Engineer: The site on this Actinomycetes oxidoreductase mixes greasy and aromatic side chains with charged ones and exposed backbone. How does a small helical binder cover the nonpolar parts while giving the polar groups partners?

The target sequence is MGLFSKRQKAGTPRRADLVDRDHLRDWAETRVGVEAFLEPQTTVTEPTVMLIAHDGEWTRRRVPSHDHARSLCGKLNIPVYDVALTGYPQRKRDYDTKRAAEKRGEK

The starting minibinder is GEEEEEEEYSEEEYKEYLKELEDELDAVEYLLEEAKKKGKDKGNINQIDFLMSKIDWLEDEIEEVEEELEELQQ

Structure prediction before any mutation:
């Protein structure tokens, strides 16, 4: 039995800085209506970007800077927004609400 | 008998990642409390939203890493 691929199947917990660019590209290519949201920089956290698909599903990854994230998203043809200016879209809030309800034992 | 290969990430690498996640969670929780003391302009409200979303993500990631560590440690 070949077990060396087990971590990939389970969504292996990788260090964010080791997989960020490839993950974002793959995630965006497998979903519809992806938009990027630049998250605020702080004095104690690294810059991040959140990609949010049409149905509100999202992923978050570290980026070297907001400029780097804008360049990457430009190459992927993904619109980019600044969370500090726009907030998160309602579809992301709706998605989070649906997932929380499902965890509580949906009927 | 089946052959098994070691995972790409060692127990020590998971422990290091867990420590990084826990440190970031503490920092983000501190920032959230500081943001709550500020006014309610749109920028600060959006900042609070971001910090709360980050905390939720960090807590979920920590739980997943702890599960992986338990599997490695039996």
């Amino acid at each position: 039995m070949g077990l060396f691929s087990k971590r990939q199947k389970a969504g292996t917990p990788r260090r964010a800085d080791l997989v960020d660019r490839d993950h974002l590209r793959d995630w965006a290519e497998t979903r519809v209506g992806v938009e990027a949201f630049l998250e605020p920089q702080t004095t104690v956290t690294e810059p991040t970007v959140m990609l949010i698909a049409h149905d509100g599903e999202w992923t978050r990854r570290r980026v070297p800077s907001h400029d780097h994230a804008r360049s990457l998203c430009g190459k992927l043809n993904i619109p980019v927004y600044d969370v500090a200016l726009t907030g998160y879209p309602q579809r992301k809030r709706d998605y989070d609400t649906k997932r929380a309800a499902e965890k509580r034992g949906e009927k | 008998g089946e052959e098994e290969e070691e995972e790409e990430y060692s127990e020590e690498e998971y422990k290091e990642y867990l420590k990084e996640l826990e440190d970031e969670l503490d920092a983000v929780e501190y920032l959230l409390e500081e943001a709550k003391k500020k006014g309610k302009d749109k920028g600060n409200i959006n900042q609070i939203d971001f910090l709360m979303s980050k905390i939720d993500w960090l807590e979920d990631e920590i739980e997943e890493v702890e599960e992986e560590l338990e599997e490695l440690q039996q």

Analyst: Every structure and binding outcome here is predicted by computation, and none is measured. At the start, the binder's second helix runs from target P40 and A84 past Y88 to W58 and R60, while its first helix rests on target T42 and V44.

Engineer: Each round makes replacements in the binder and compares the result with the incumbent, the best design so far. What does Y17M do? Y17, in the first helix, has no steady target contact.

Analyst: Predicted binding is greatly improved, and Y17M enters the incumbent. M17 has no steady contact either, but the pose shifts. Binder Y9 and Y14 leave target T12 and P13, while binder W57 packs on target R62 and binder E61 forms a salt bridge with it. The benefit seems indirect, coming from how the binder sits.

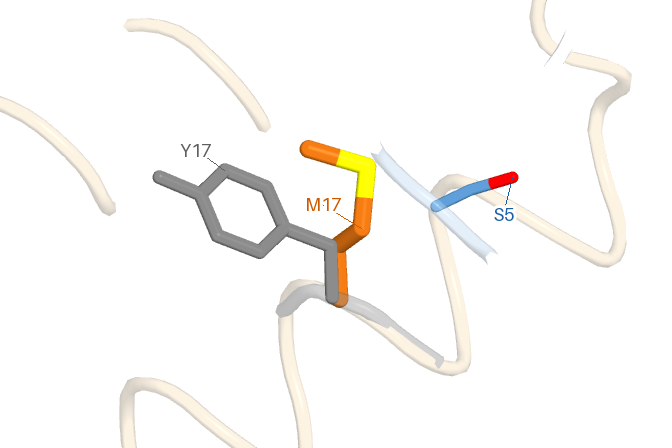
Y17M near target S5, with the old binder laid onto the new pose, the old side chain gray, the new one orange and target residues blue. The close-ups each come from a single predicted structure, whose polar contacts are dashed; the text counts only contacts that most of the models share.

Engineer: And F50V? F50, in the second helix, packs against target E39, P40 and Y88.

Analyst: Predicted binding is essentially unchanged, so F50 stays. Valine keeps those partners and adds target V83, while binder K54 reaches target E39 and T48. An aromatic ring appears dispensable here when the pose can adjust.

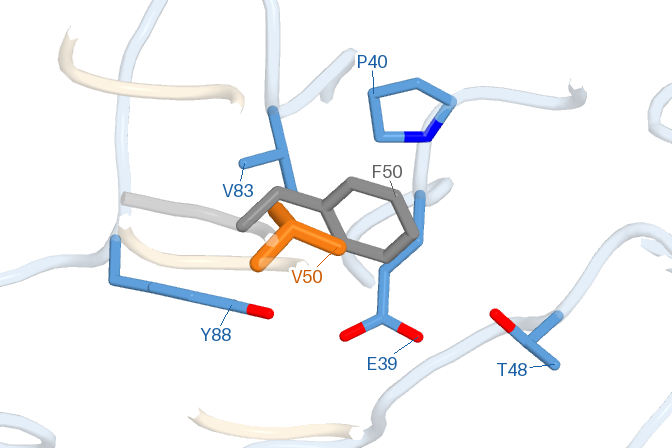
F50V with target E39, P40, T48, V83 and Y88.

Engineer: What about E13D+F50W? E13 has no regular partner, and F50 covers that same patch.

Analyst: Predicted affinity decreases sharply. D13 makes no contact, and W50 trades target E39 for V83. Binder N46 loses its hydrogen bond to the target V83 backbone and its packing on A84. The larger ring may push the helix out of place, though E13D could contribute.

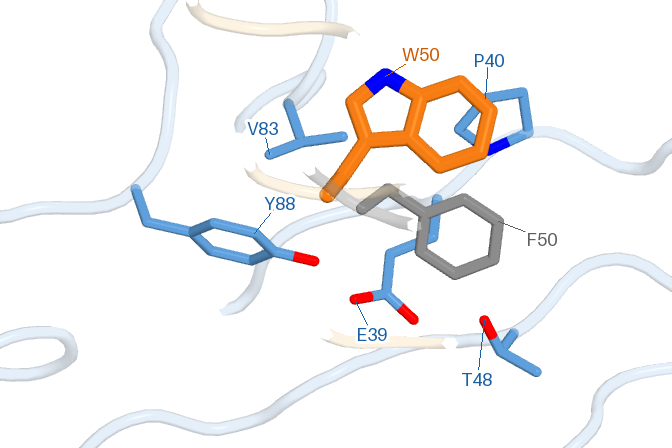
F50W with target E39, P40, V83 and Y88.

Engineer: Take E24K+N46D+F50G. E24 packs on target T45 and pairs with R62. N46 bonds to the backbone of target V83 and A84 and rests on A84 and G87, and F50 has its usual partners.

Analyst: Predicted binding is greatly reduced, with no reliable pose. Lysine reverses a charge facing arginine, aspartate lacks asparagine's hydrogen-bond donor, and glycine removes a packing side chain. Any of these could be responsible.

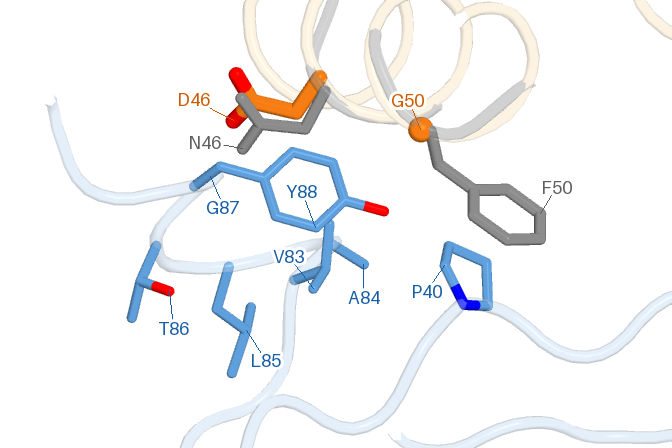
N46D and F50G laid onto the earlier design's pose, with target P40, V83, A84, G87 and Y88.

Engineer: How does E8L+Q47M fare? E8 sits in a loop without a steady contact, and Q47 lies against target P40.

Analyst: Predicted affinity increases, and both replacements are carried forward. L8 grazes target F4, and M47 keeps the packing on P40. Methionine plausibly suits a proline ring better than a polar amide does, but neither replacement can take the credit alone.

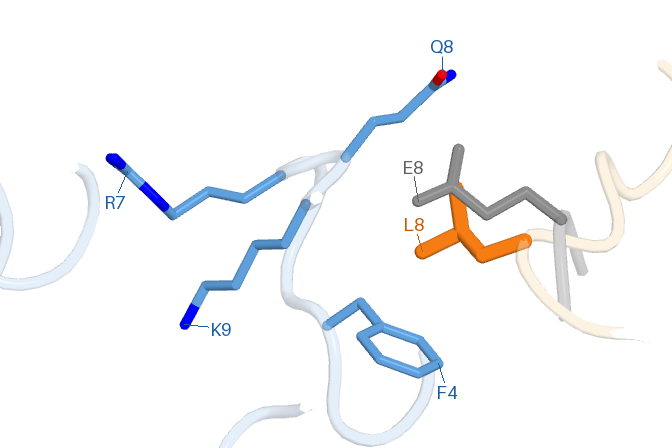
E8L with target F4, R7, Q8 and K9, the old binder laid onto the new pose.

Engineer: Then Y14K+M47F+K54R? Y14 is now off the target, M47 sits on target P40, and K54 brushes target T45, E46, T48 and R60.

Analyst: Predicted binding is reduced. K14 finds no partner, and F47 packs on target P40 and T42. R54 rests on target T45 but brings positive charge close to R62, whose salt bridge with binder E24 disappears. Repulsion may outweigh the added packing.

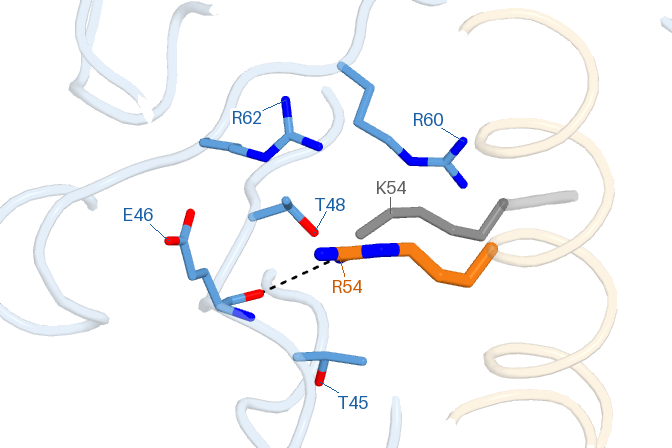
K54R with target T45, E46, T48, R60 and R62.

Engineer: What happens with L21Y+D23L? L21 packs on target R14, and D23 has no lasting contact.

Analyst: Predicted affinity decreases. Y21 hydrogen-bonds to target R7 and L23 stays out of contact, while binder E24 and E61 both lose their salt bridges to target R62. The new bond probably fails to make up for that loss.

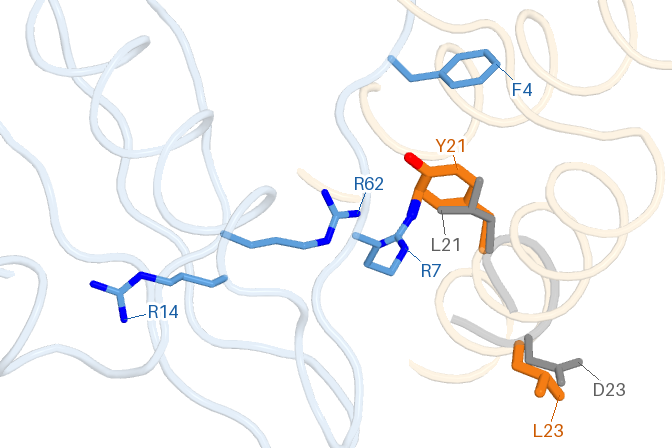
L21Y and D23L with target F4, R7, R14 and R62.

Engineer: And Y9L, where the loop tyrosine only skims target F4 and T12?

Analyst: Predicted binding is about the same, and the incumbent stands. L9 has no steady contact, which suggests those light touches contribute little.

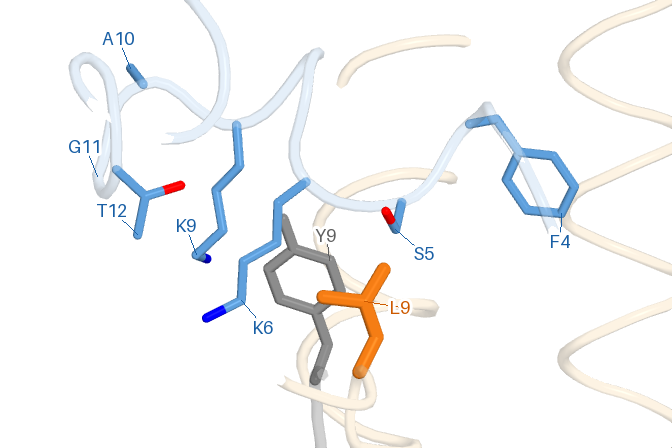
Y9L with target F4, K6, K9 and T12.

Engineer: Consider D23L+E24D. D23 is unpartnered, while E24 holds target T45 and R62.

Analyst: There is a large decrease in predicted affinity. L23 still touches nothing steadily, and D24 only grazes target V44. Binder W57 and E61 lose target R62, and binder N46 loses its bond to target V83, although binder S53 and K54 gain some packing. Aspartate may be too short to reach the arginine.

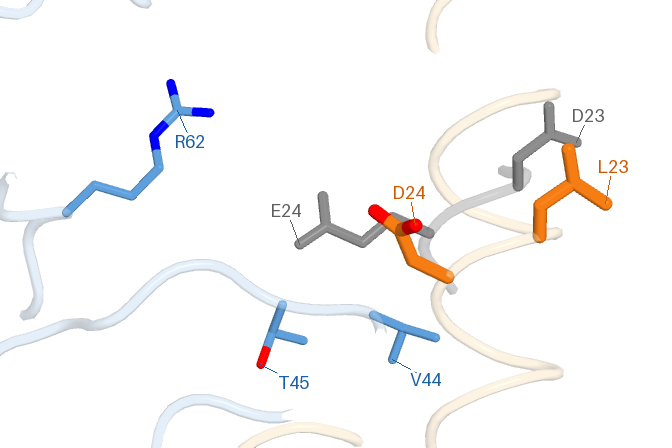
E24D and D23L with target V44, T45 and R62.

Engineer: What of L21V+K42R+F50L? L21 rests on target R14, K42 lightly touches target L85, and F50 lies on target E39, P40 and Y88.

Analyst: Predicted binding is much reduced. V21 barely reaches R14 and R42 has no steady partner, yet L50 keeps the phenylalanine's contacts. These modest differences do not explain so large a drop.

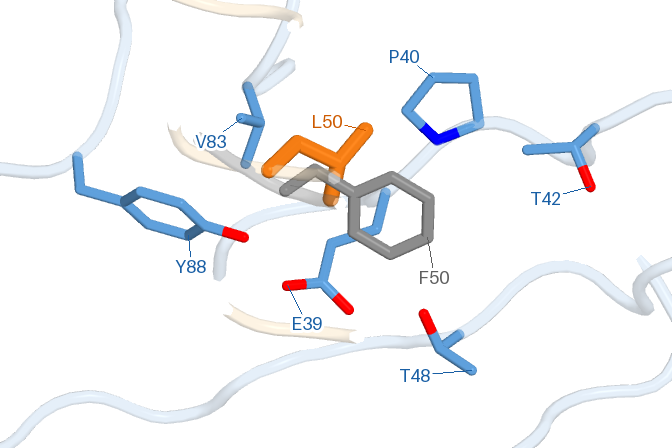
F50L with target E39, P40, V83 and Y88.

Engineer: What does E24D do alone, starting from the glutamate's contacts with target T45 and R62?

Analyst: Predicted affinity again decreases steeply. D24 merely brushes target V44. Binder K54 gains packing on target T45, but binder F50 leaves target Y88 and binder S53 loses its bond to target K92. The charge is the same and the side chain is one methylene shorter, so reach appears to matter.

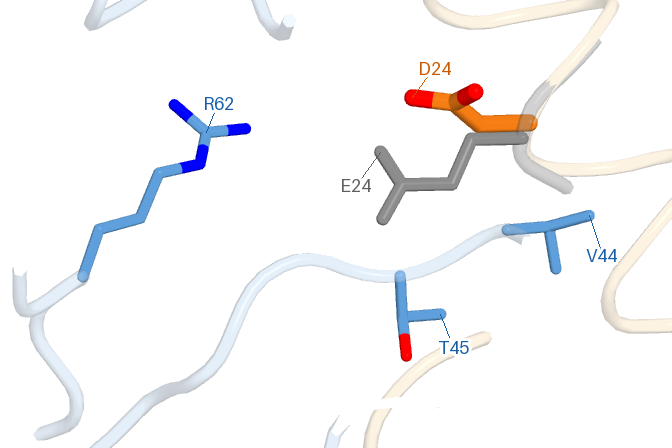
E24D with target V44, T45 and R62.

Engineer: And E68A? E68 lies late in the second helix, with no steady target contact.

Analyst: Predicted binding is effectively unchanged, and E68 is retained. Alanine makes no contact either, as fits a position outside the interface.

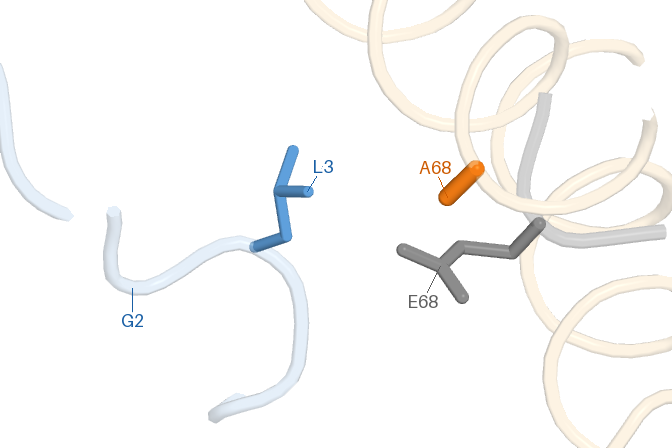
E68A with target G2 and L3.

Engineer: How about E24D+L51Y? E24 engages target T45 and R62, and L51 has no regular partner.

Analyst: Predicted binding is strongly reduced. D24 again just skims target V44, and Y51 grazes target T42, which binder L31 leaves. Binder N46 loses its backbone bond to target V83 and gains one to L85. E24D alone produces a large drop, so the tyrosine need not be blamed, but it offers no rescue.

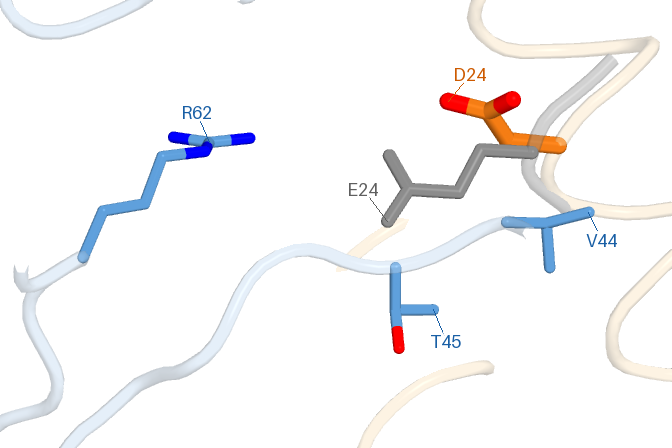
E24D with target V44, T45 and R62.

Engineer: Take E20D+S53R+K54L. E20 brushes target R14, S53 hydrogen-bonds to target R60 and K92, and K54 has light contacts around target T45 and R60.

Analyst: Predicted affinity decreases greatly. D20 loses contact, and L54 only grazes T45 and R60. R53 packs on target Y88 and pairs with D96, but sits near the positive K92. Binder D49 and F50 both lose target Y88, and D49 loses its salt bridge to target R93. Arginine probably crowds out its neighbours, though the other replacements may share the cost.

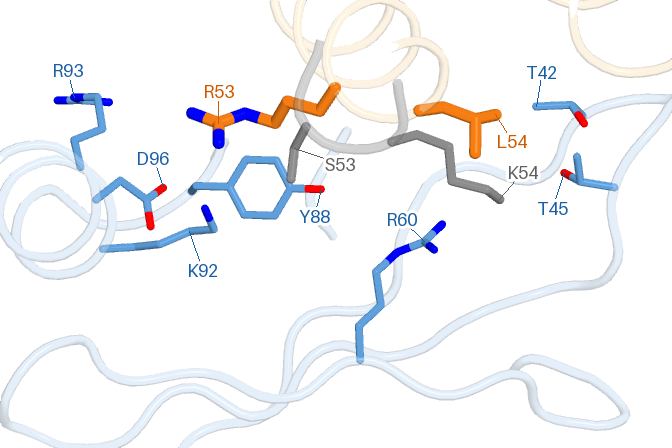
S53R and K54L with target T45, R60, Y88, K92, R93 and D96.

Engineer: What about M17L+S53H? In this incumbent M17 packs on target R14, and S53 bonds to target R60 and K92.

Analyst: Predicted binding is heavily reduced, and no dependable pose emerges. Histidine may be too bulky for a spot where serine bonds through both backbone and side chain. That would fit the arginine result, but neither replacement of S53 appears alone.

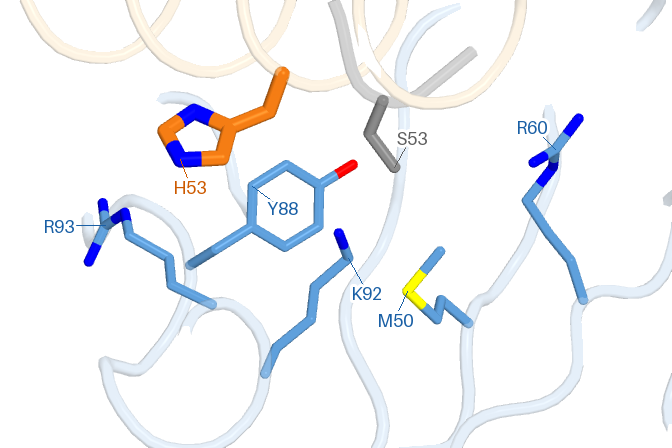
S53H with target M50, R60, Y88, K92 and R93.

Engineer: And E20R+F50Y? E20 barely meets target R14, and F50 packs on target E39, P40 and Y88.

Analyst: This pair decreases predicted affinity. Y50 keeps the same partners, while R20 approaches target R62 and binder E61 loses its salt bridge there. Binder M17 gains packing on target F4. Charge repulsion is a plausible cause, although a cost from the tyrosine hydroxyl is possible.

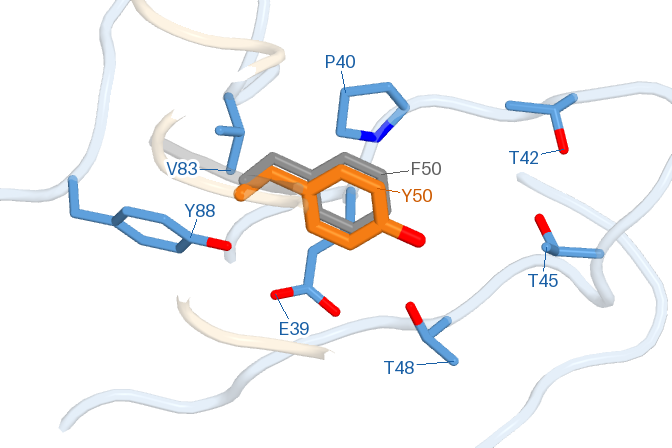
F50Y with target E39, P40, V83 and Y88.

Engineer: What follows from F50R alone, at that same patch of target E39, P40 and Y88?

Analyst: Predicted binding is drastically reduced, leaving no credible pose. Target E39 might look like a partner for arginine, but the proline and tyrosine rings probably call for a nonpolar side chain.

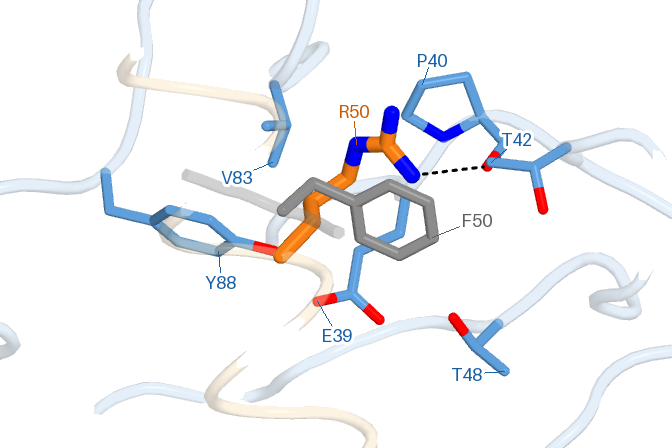
F50R with target E39, P40, V83 and Y88.

Engineer: Consider D26K+V28S+D49E. D26 has no steady contact, V28 grazes target T45, and D49 packs on target Y88 and pairs with R93.

Analyst: Predicted binding is improved, and all three join the incumbent. K26 stays out of contact, S28 still grazes T45, and E49 keeps both partners, while binder E61 loses its bridge to target R62. Glutamate's extra length may ease the pairing with R93, but the contacts do not show which replacement helps.

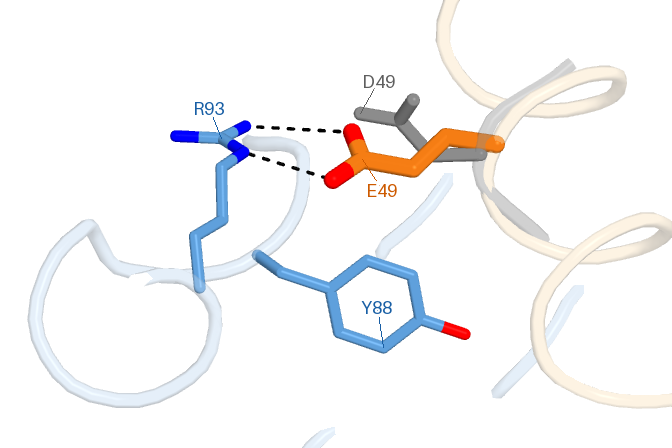
D49E with target Y88 and R93.

Engineer: And L21Y by itself? L21 now only brushes target R62.

Analyst: Predicted binding is virtually unchanged, so L21 remains. Y21 has no steady contact. This hints that D23L contributes to the loss seen with L21Y+D23L, but the incumbent differs between those rounds.

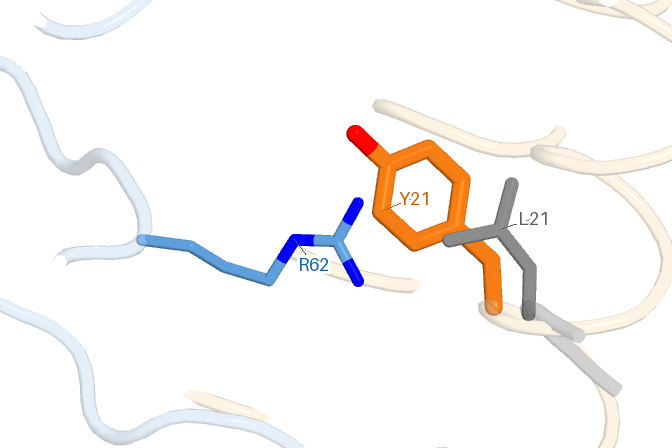
L21Y with target R62.

Engineer: Which design comes out best overall?

Analyst: The one carrying E8L+Y17M+D26K+V28S+Q47M+D49E. Its predicted binding is greatly improved over the start, and its interface is modelled with confidence.

Its sequence is GEEEEEELYSEEEYKEMLKELEDELKASEYLLEEAKKKGKDKGNINMIEFLMSKIDWLEDEIEEVEEELEELQQ

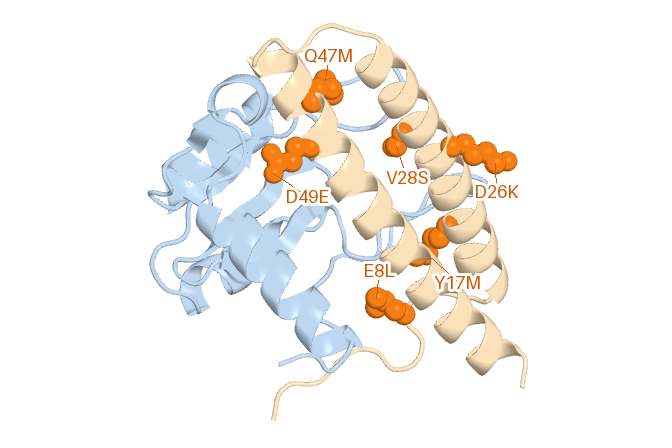
The whole final complex, with the target pale blue, the binder pale orange and side chains that differ from the start as orange spheres.

Engineer: So what does this target want from a binder?

Analyst: The predictions favor a second helix that pairs nonpolar packing with well-placed polar groups. Binder M47 and F50 cover target P40, with F50 also on target E39 and Y88. Position 50 suits phenylalanine or valine, though being nonpolar is no guarantee, since the designs with leucine or tryptophan fare poorly. Binder W57 spreads across target W58, R60 and R62.

Around that packing, the favored design has binder N46 bonding to the backbone of target V83 and A84, binder K42 to the backbone of target L85, and binder K54 to target T45. A small hydrogen-bonding serine at binder position 53 serves target R60 and K92, and an acid at 49 meets target Y88 and R93.

On the first helix, the predictions favor a full-length glutamate at 24 for target T45 and R62, leucine at 31 against target T42, and methionine over tyrosine at 17, apparently for its effect on the pose. They argue most directly against shortening E24 or putting arginine at 50. With less certainty, because those replacements come in combinations, they also argue against bulk at 53 and added positive charge near target R62.